# An antibody Fv against a bacterial microcompartment protein

An arginine stands on a β-strand of the target, a bacterial microcompartment domain-containing protein from Bacillota, with acidic residues nearby and greasy helical surfaces on either side. All structures and binding effects described here come from computation, and none has been measured.

Target sequence: MAIGIIEIQNLVNGYLVSDQIMKMVDCRIIHYEKGLGGRLITIVFEGNVSDLNIAIDDIRNMYHETTLLKVAEVIANPPIELMMYFEKGVFQ

Starting Fv: VH: DVQLQESGPSLVKPSQTLSLTCSVTGDLSIFVEYSWIRKFPGNRLEYMGYVQFKRNNAYNPSLKSRISITRDTSKNQYYLDLNSVTTEDTATYYCANNYPRYWGQGTLVTVSA VL: DIVLTQSPATLSVTPGNSVSLSCRASQSISNYVHWYQQKSHESPRLLIKYVAYLASGIPSRFRGRGRGTRFRLSINSVETEDFGMYFCQQRESRLVTFGGGTKLEIK

Backbone model:
Amino acid sequence: MAIGIIEIQNLVNGYLVSDQIMKMVDCRIIHYEKGLGGRLITIVFEGNVSDLNIAIDDIRNMYHETTLLKVAEVIANPPIELMMYFEKGVFQ
Amino acid sequence: DVQLQESGPSLVKPSQTLSLTCSVTGDLSIFVEYSWIRKFPGNRLEYMGYVQFKRNNAYNPSLKSRISITRDTSKNQYYLDLNSVTTEDTATYYCANNYPRYWGQGTLVTVSA
Amino acid sequence: DIVLTQSPATLSVTPGNSVSLSCRASQSISNYVHWYQQKSHESPRLLIKYVAYLASGIPSRFRGRGRGTRFRLSINSVETEDFGMYFCQQRESRLVTFGGGTKLEIK
Repeated sequence: MAIGIIEIQNLVNGYLVSDQIMKMVDCRIIHYEKGLGGRLITIVFEGNVSDLNIAIDDIRNMYHETTLLKVAEVIANPPIELMMYFEKGVFQ
Repeated sequence: DVQLQESGPSLVKPSQTLSLTCSVTGDLSIFVEYSWIRKFPGNRLEYMGYVQFKRNNAYNPSLKSRISITRDTSKNQYYLDLNSVTTEDTATYYCANNYPRYWGQGTLVTVSA
Repeated sequence: DIVLTQSPATLSVTPGNSVSLSCRASQSISNYVHWYQQKSHESPRLLIKYVAYLASGIPSRFRGRGRGTRFRLSINSVETEDFGMYFCQQRESRLVTFGGGTKLEIK
């Protein structure tokens, strides 16, 4: 089990990346956060590590010529405390 | 606080479609998982499936050909449709969210001729 | 499919005594195991998340432990409000399964 973390500039790109990832691999969103008044979007996906690596690599390639994608990482076997942080509250 | 409430018929005839609505009050993220769970006579629980943002959904394989879970974010509602019911579908139906953290009060649906 | 087998099916206990409920998975699973309590005429409520973390408002007499295929819920000094059904749940994949439940009843 793994998580994929995307941090990307603006809300529209957050929706597009989410749609693309969910069409590519079997996963679910466990965290979604608007920062800086919606100018920075953080999304956390939960799924199989090999699937998330494929999807996250595709997103890196899609955005490699821009500065919009700030974080695109996969964490295998994440600690439970990290999972609880992302699932805590309908994010208050 | 978040509150969920099931509504729909309490009696359905075999071969018909069981249709239930879950009404949500309170502030939930649109990325929250919206699910249906049922409890059979004899106290067994069955997770039926969920729907999430952008129609990301998954269904219990035993129900996959018969089940549809949909949502209407403008009405703050989501729905269960279960086709071709039999007496084996008699259960208390709960709407729920997340893993789940919140549960509705449940609605008993009886399938009988 | 991951099958969760709970035992015993029914557990009779005198208030004040301690009990332990078992949940066994048909294959090794991660720590995505939760426990629910359902009292008579109530909806289920989340009791323990991620094997061992108490949900908000749950008393410390409840304790979860386990890994792999074996998970347990312990209740230290059972109180009268604790009687009811207990279910384990796994979320190893996108689809959730529940154990068959253990009924905790007064002896």

Numbering runs sequentially along each chain, without an antibody scheme. The arginine is target R28, which initially forms a salt bridge with heavy-chain E33 and also lies close to the like charge of light-chain R91.

## The first heavy-chain loop and the light-chain loops

What happens with heavy-chain S29V?

It ranks worse than the starting design. The serine only grazes target V90, and with valine the complex cannot be placed reliably. So faint a contact does not explain the drop.

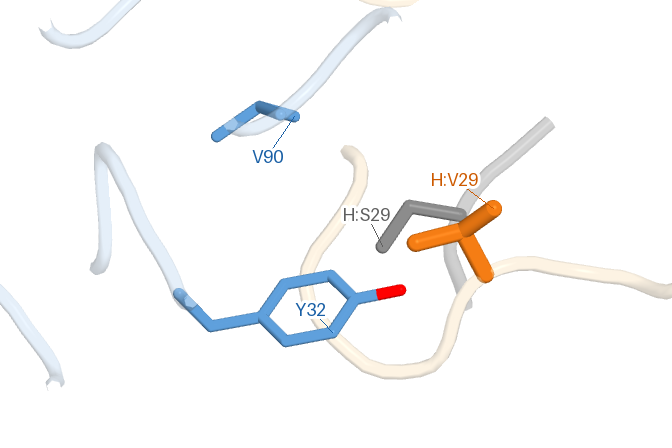
Heavy-chain S29V near target Y32 and V90, with the old side chain gray, the new one orange and target residues blue. These views use one predicted model apiece and draw its polar contacts as dashes; the description keeps to bonds found in a majority of the models.

How does heavy-chain S29I fare with light-chain R94H?

The modelled interface deteriorates, and the binding position becomes uncertain. Histidine replaces an arginine that lies against target D26 and C27 and forms a salt bridge with D26. Either edit could be responsible, though both branched replacements for heavy-chain S29 accompany a decline.

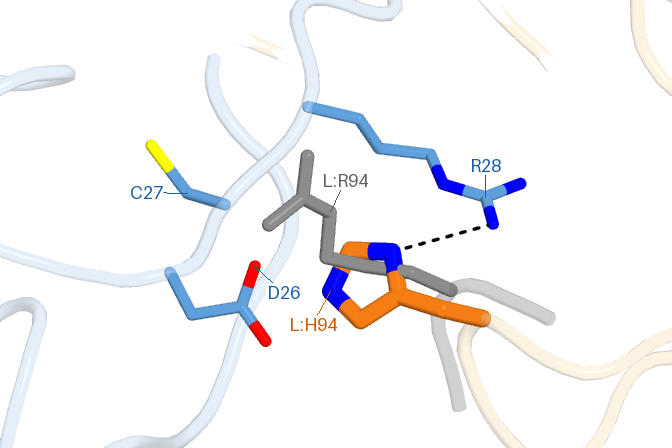
Light-chain R94H beside target D26, C27 and R28.

What does heavy-chain V32S do?

The ranking hardly moves. Valine brushes target V90 and serine makes no lasting contact, suggesting that this touch contributes little.

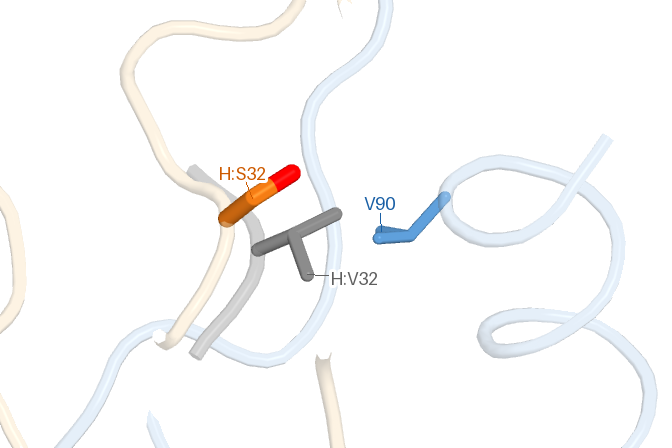
Heavy-chain V32S near target V90.

And heavy-chain L28S with light-chain S93E+R94N?

The combination is predicted to diminish binding and gives no trustworthy pose. Neither heavy-chain L28 nor light-chain S93 has a steady contact to lose. The edits remove the arginine paired with target D26 and add negative charge nearby, but their effects cannot be separated.

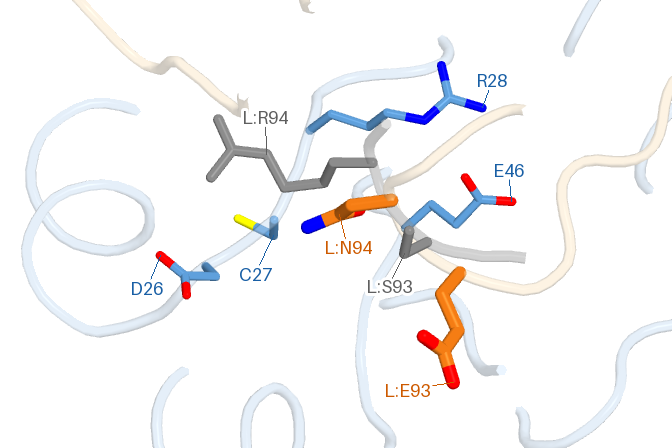
Light-chain S93E+R94N near target D26, C27, R28 and E46.

What comes of light-chain N31Q?

It ranks better and becomes the running best. Both amides rest against target I80, but other contacts change: light-chain Y32 and E92 gain hydrogen bonds to the backbones of target P78 and M1, respectively, and light-chain K49 meets target M84. The longer side chain may let its neighbours settle more favorably.

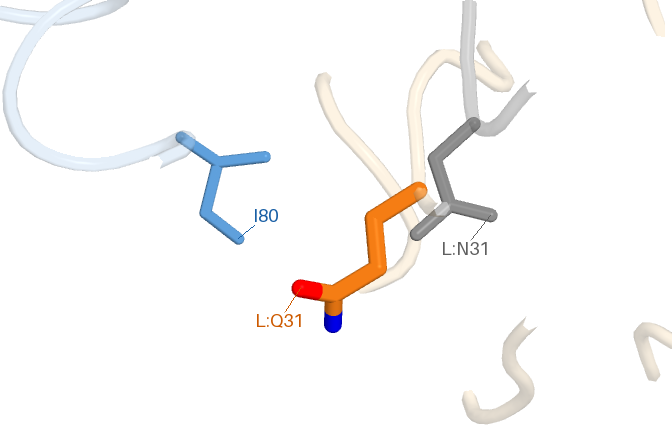
Light-chain N31Q beside target I80.

## The tyrosines facing the strand and helices

What follows from heavy-chain Y50W+Q52L with light-chain Y32L?

The design ranks far worse, with no dependable pose. In the running best, heavy-chain Y50 lies against target R28, heavy-chain Q52 hydrogen-bonds to the target I29 backbone, and light-chain Y32 touches target M1 and I80 while bonding to P78. Leucine side chains can make neither bond, which may contribute.

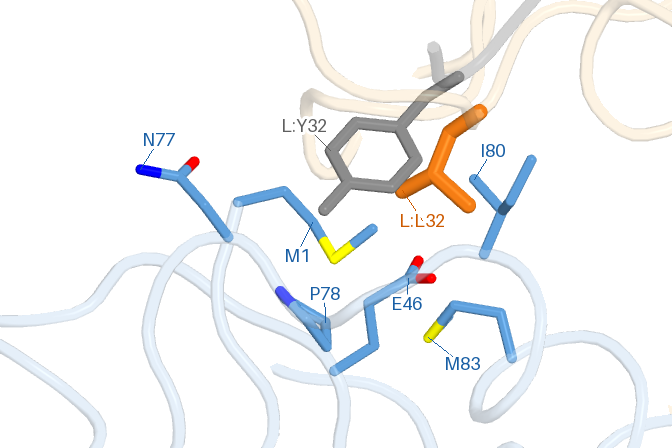
Light-chain Y32L laid onto the earlier design's pose, near target M1, P78 and I80.

How about heavy-chain Y50D with light-chain Y50H+R91Y?

Predicted binding falls sharply, and the arrangement of the complex is unresolved. Besides the heavy-chain ring against target R28, these edits replace the CDR-L2 tyrosine covering target I80, M83, M84 and E87, and the arginine paired with target E46. Any of these changes could matter.

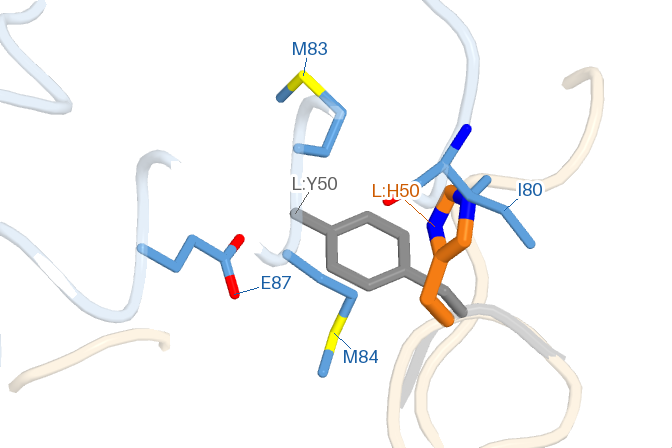
Light-chain Y50H laid onto the earlier design's pose, near target I80, M83, M84 and E87.

Where does heavy-chain Y50I with light-chain Y32M+Y53A lead?

The modelled interface deteriorates badly, leaving no credible placement. All three edits remove aromatic rings, including light-chain Y53 from against target I80 and M84. Aliphatic replacements may cover these surfaces poorly, though no single edit can be blamed.

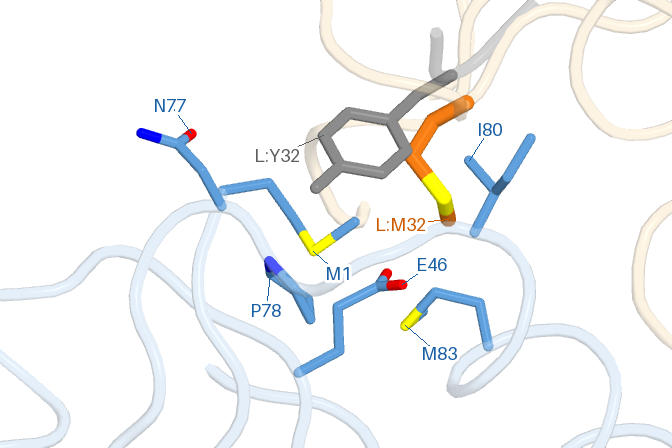
Light-chain Y32M laid onto the earlier design's pose, near target M1, P78 and I80.

## Around target D26 and C27

What is the effect of heavy-chain N56K?

Predicted binding is about the same, and the edit is not kept. This CDR-H2 position stays against target M22, while its hydrogen bonding shifts from the backbone of target C27 to those of M22 and V25. The exchange appears roughly even.

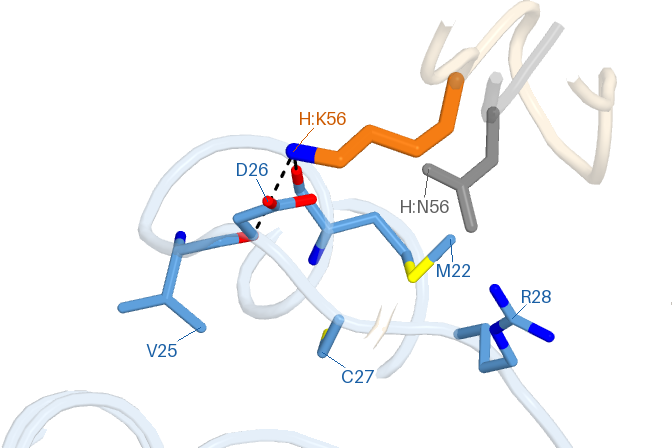
Heavy-chain N56K near target M22, V25, D26 and C27.

How does light-chain R94L turn out?

It is predicted to boost binding greatly and is carried forward. This CDR-L3 position gives up its salt bridge with target D26 and its hydrogen bond to the C27 backbone. Leucine still lies against D26 and C27, keeps the main-chain bond to R28, and adds packing with R28 and G47. Heavy-chain Y50 now bonds to the C27 backbone, while light-chain K49 loses its packing with target M84.

A compact, nonpolar side chain plausibly fits better here and removes positive charge near target R28. The earlier histidine and asparagine also remove charge, but they are polar and come with other edits.

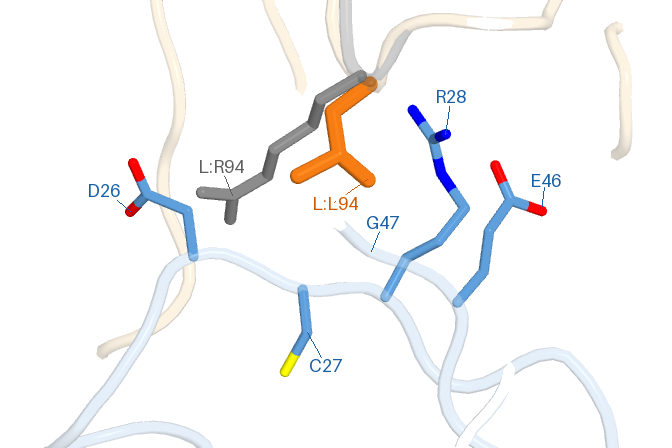
Light-chain R94L among target D26, C27, R28 and G47.

What happens with heavy-chain Y50F+N98Q and light-chain S93T?

The modelled interface improves, and all three edits join the running best. Phenylalanine keeps the ring against target R28 without tyrosine's bond to C27, while the longer glutamine in CDR-H3 reaches target F91. Threonine loses serine's faint touch on R28. Elsewhere, heavy-chain F53 gains contact with target D19, and light-chain L94 leaves target G47. The hydroxyl seems dispensable, but the gain belongs to the set.

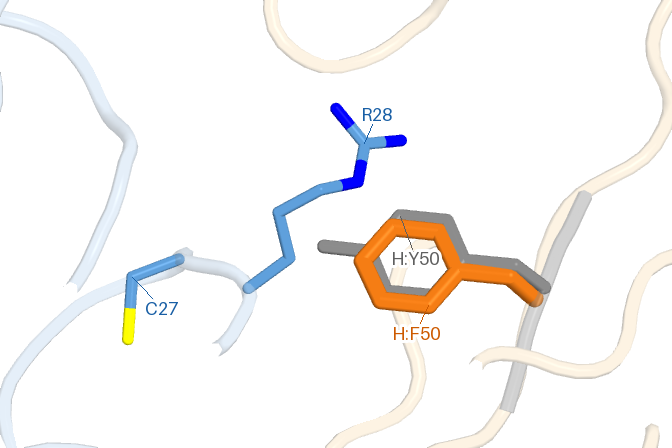
Heavy-chain Y50F beside target C27 and R28.

## Around target E87 and across the site

What does heavy-chain Y99L do?

It ranks worse. Tyrosine lies against target E87 and hydrogen-bonds to it, whereas leucine scarcely reaches it. Light-chain R91 also loses a salt bridge with E87. New bonds from light-chain S30 and Y32 to target N77 apparently do not compensate for leaving this carboxylate with fewer polar partners.

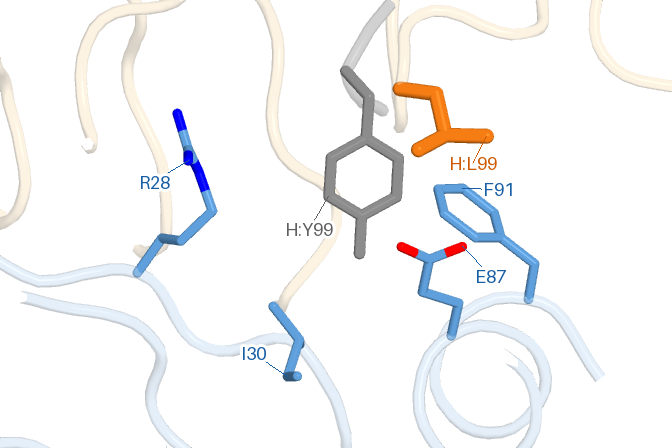
Heavy-chain Y99L near target R28, I30, E87 and F91.

And light-chain Y50N?

This single edit is predicted to diminish binding severely. Tyrosine spans target I80, M83, M84 and E87 and hydrogen-bonds to E87, while asparagine retains only I80. The helical patch seems to need a broad ring with a polar tip, which also fits the earlier result involving histidine.

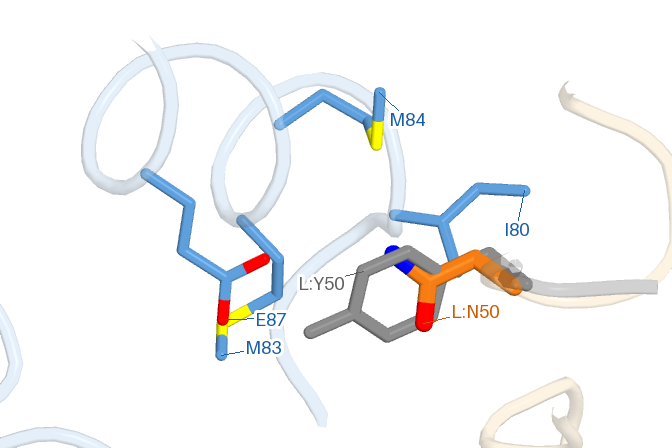
Light-chain Y50N facing target I80, M83, M84 and E87.

How do heavy-chain N56R+Y99N and light-chain Y32I fare?

Together they rank far worse. Arginine gains a salt bridge with target D26. Asparagine keeps the hydrogen bond to target E87 but loses the packing, and isoleucine retains target M1 and meets E46 while losing I80 and the P78 bond. Light-chain R91 loses its salt bridges with target E46 and E87, and heavy-chain F50 leaves target R28. These scattered losses probably outweigh the new charge pair.

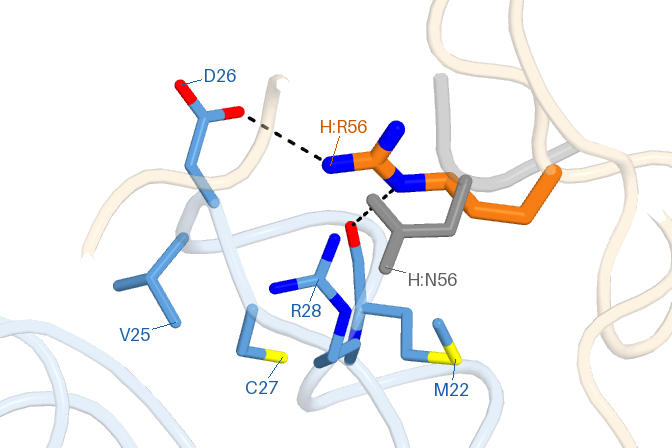
Heavy-chain N56R near target M22, V25 and D26.

What comes of heavy-chain N56K with light-chain K49V?

The pair is predicted to boost binding and is kept. Lysine again bonds to the target M22 and V25 backbones, and now also forms a salt bridge with D26, perhaps because light-chain R94 is gone. In the framework, valine nestles against target M84 and F91, where the old lysine only skimmed M84. Nearby contacts shift too, with heavy-chain Q98 gaining target V90 and heavy-chain Y99 losing its packing with E87.

Valine suits this greasy surface, and N56K alone was neutral earlier. The background has since changed, however, so the credit remains shared.

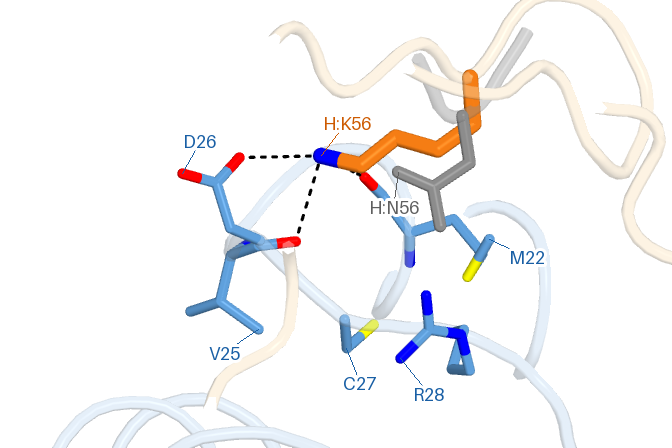
Heavy-chain N56K beside target M22, V25, D26 and C27.

## What this target wants

The overall best carries heavy-chain Y50F+N56K+N98Q and light-chain N31Q+K49V+S93T+R94L. It ranks far better than the start, and its interface is predicted with confidence.

Final Fv: VH: DVQLQESGPSLVKPSQTLSLTCSVTGDLSIFVEYSWIRKFPGNRLEYMGFVQFKRKNAYNPSLKSRISITRDTSKNQYYLDLNSVTTEDTATYYCANQYPRYWGQGTLVTVSA VL: DIVLTQSPATLSVTPGNSVSLSCRASQSISQYVHWYQQKSHESPRLLIVYVAYLASGIPSRFRGRGRGTRFRLSINSVETEDFGMYFCQQRETLLVTFGGGTKLEIK

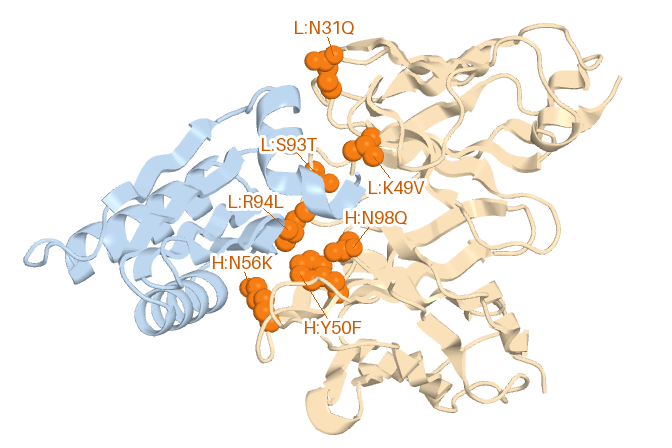
The whole final complex, with the target pale blue, the binder pale orange and side chains that differ from the start shown as orange spheres.

Along the target's D26–I29 stretch, the predictions favor leucine at light-chain 94, even at the cost of a salt bridge. The best design surrounds target R28 with acidic heavy-chain E33 and aromatic heavy-chain F50 and Y99, while heavy-chain Q52 bonds to the target I29 backbone. Heavy-chain F53 covers the helix from target Y15 to M22, and heavy-chain K54 and K56 pair with target D19 and D26.

Around target I80 and M84, the predictions favor tyrosine at light-chain 50 and glutamine at light-chain 31. Less directly, they support tyrosines at light-chain 32 and 53, a small hydrophobe at light-chain 49, and light-chain R91 as the partner of target E46 and E87.

They argue against shrinking light-chain Y50, replacing heavy-chain Y99 with leucine, putting a branched hydrophobe at heavy-chain 29, or exchanging several interface tyrosines for non-aromatic residues at once.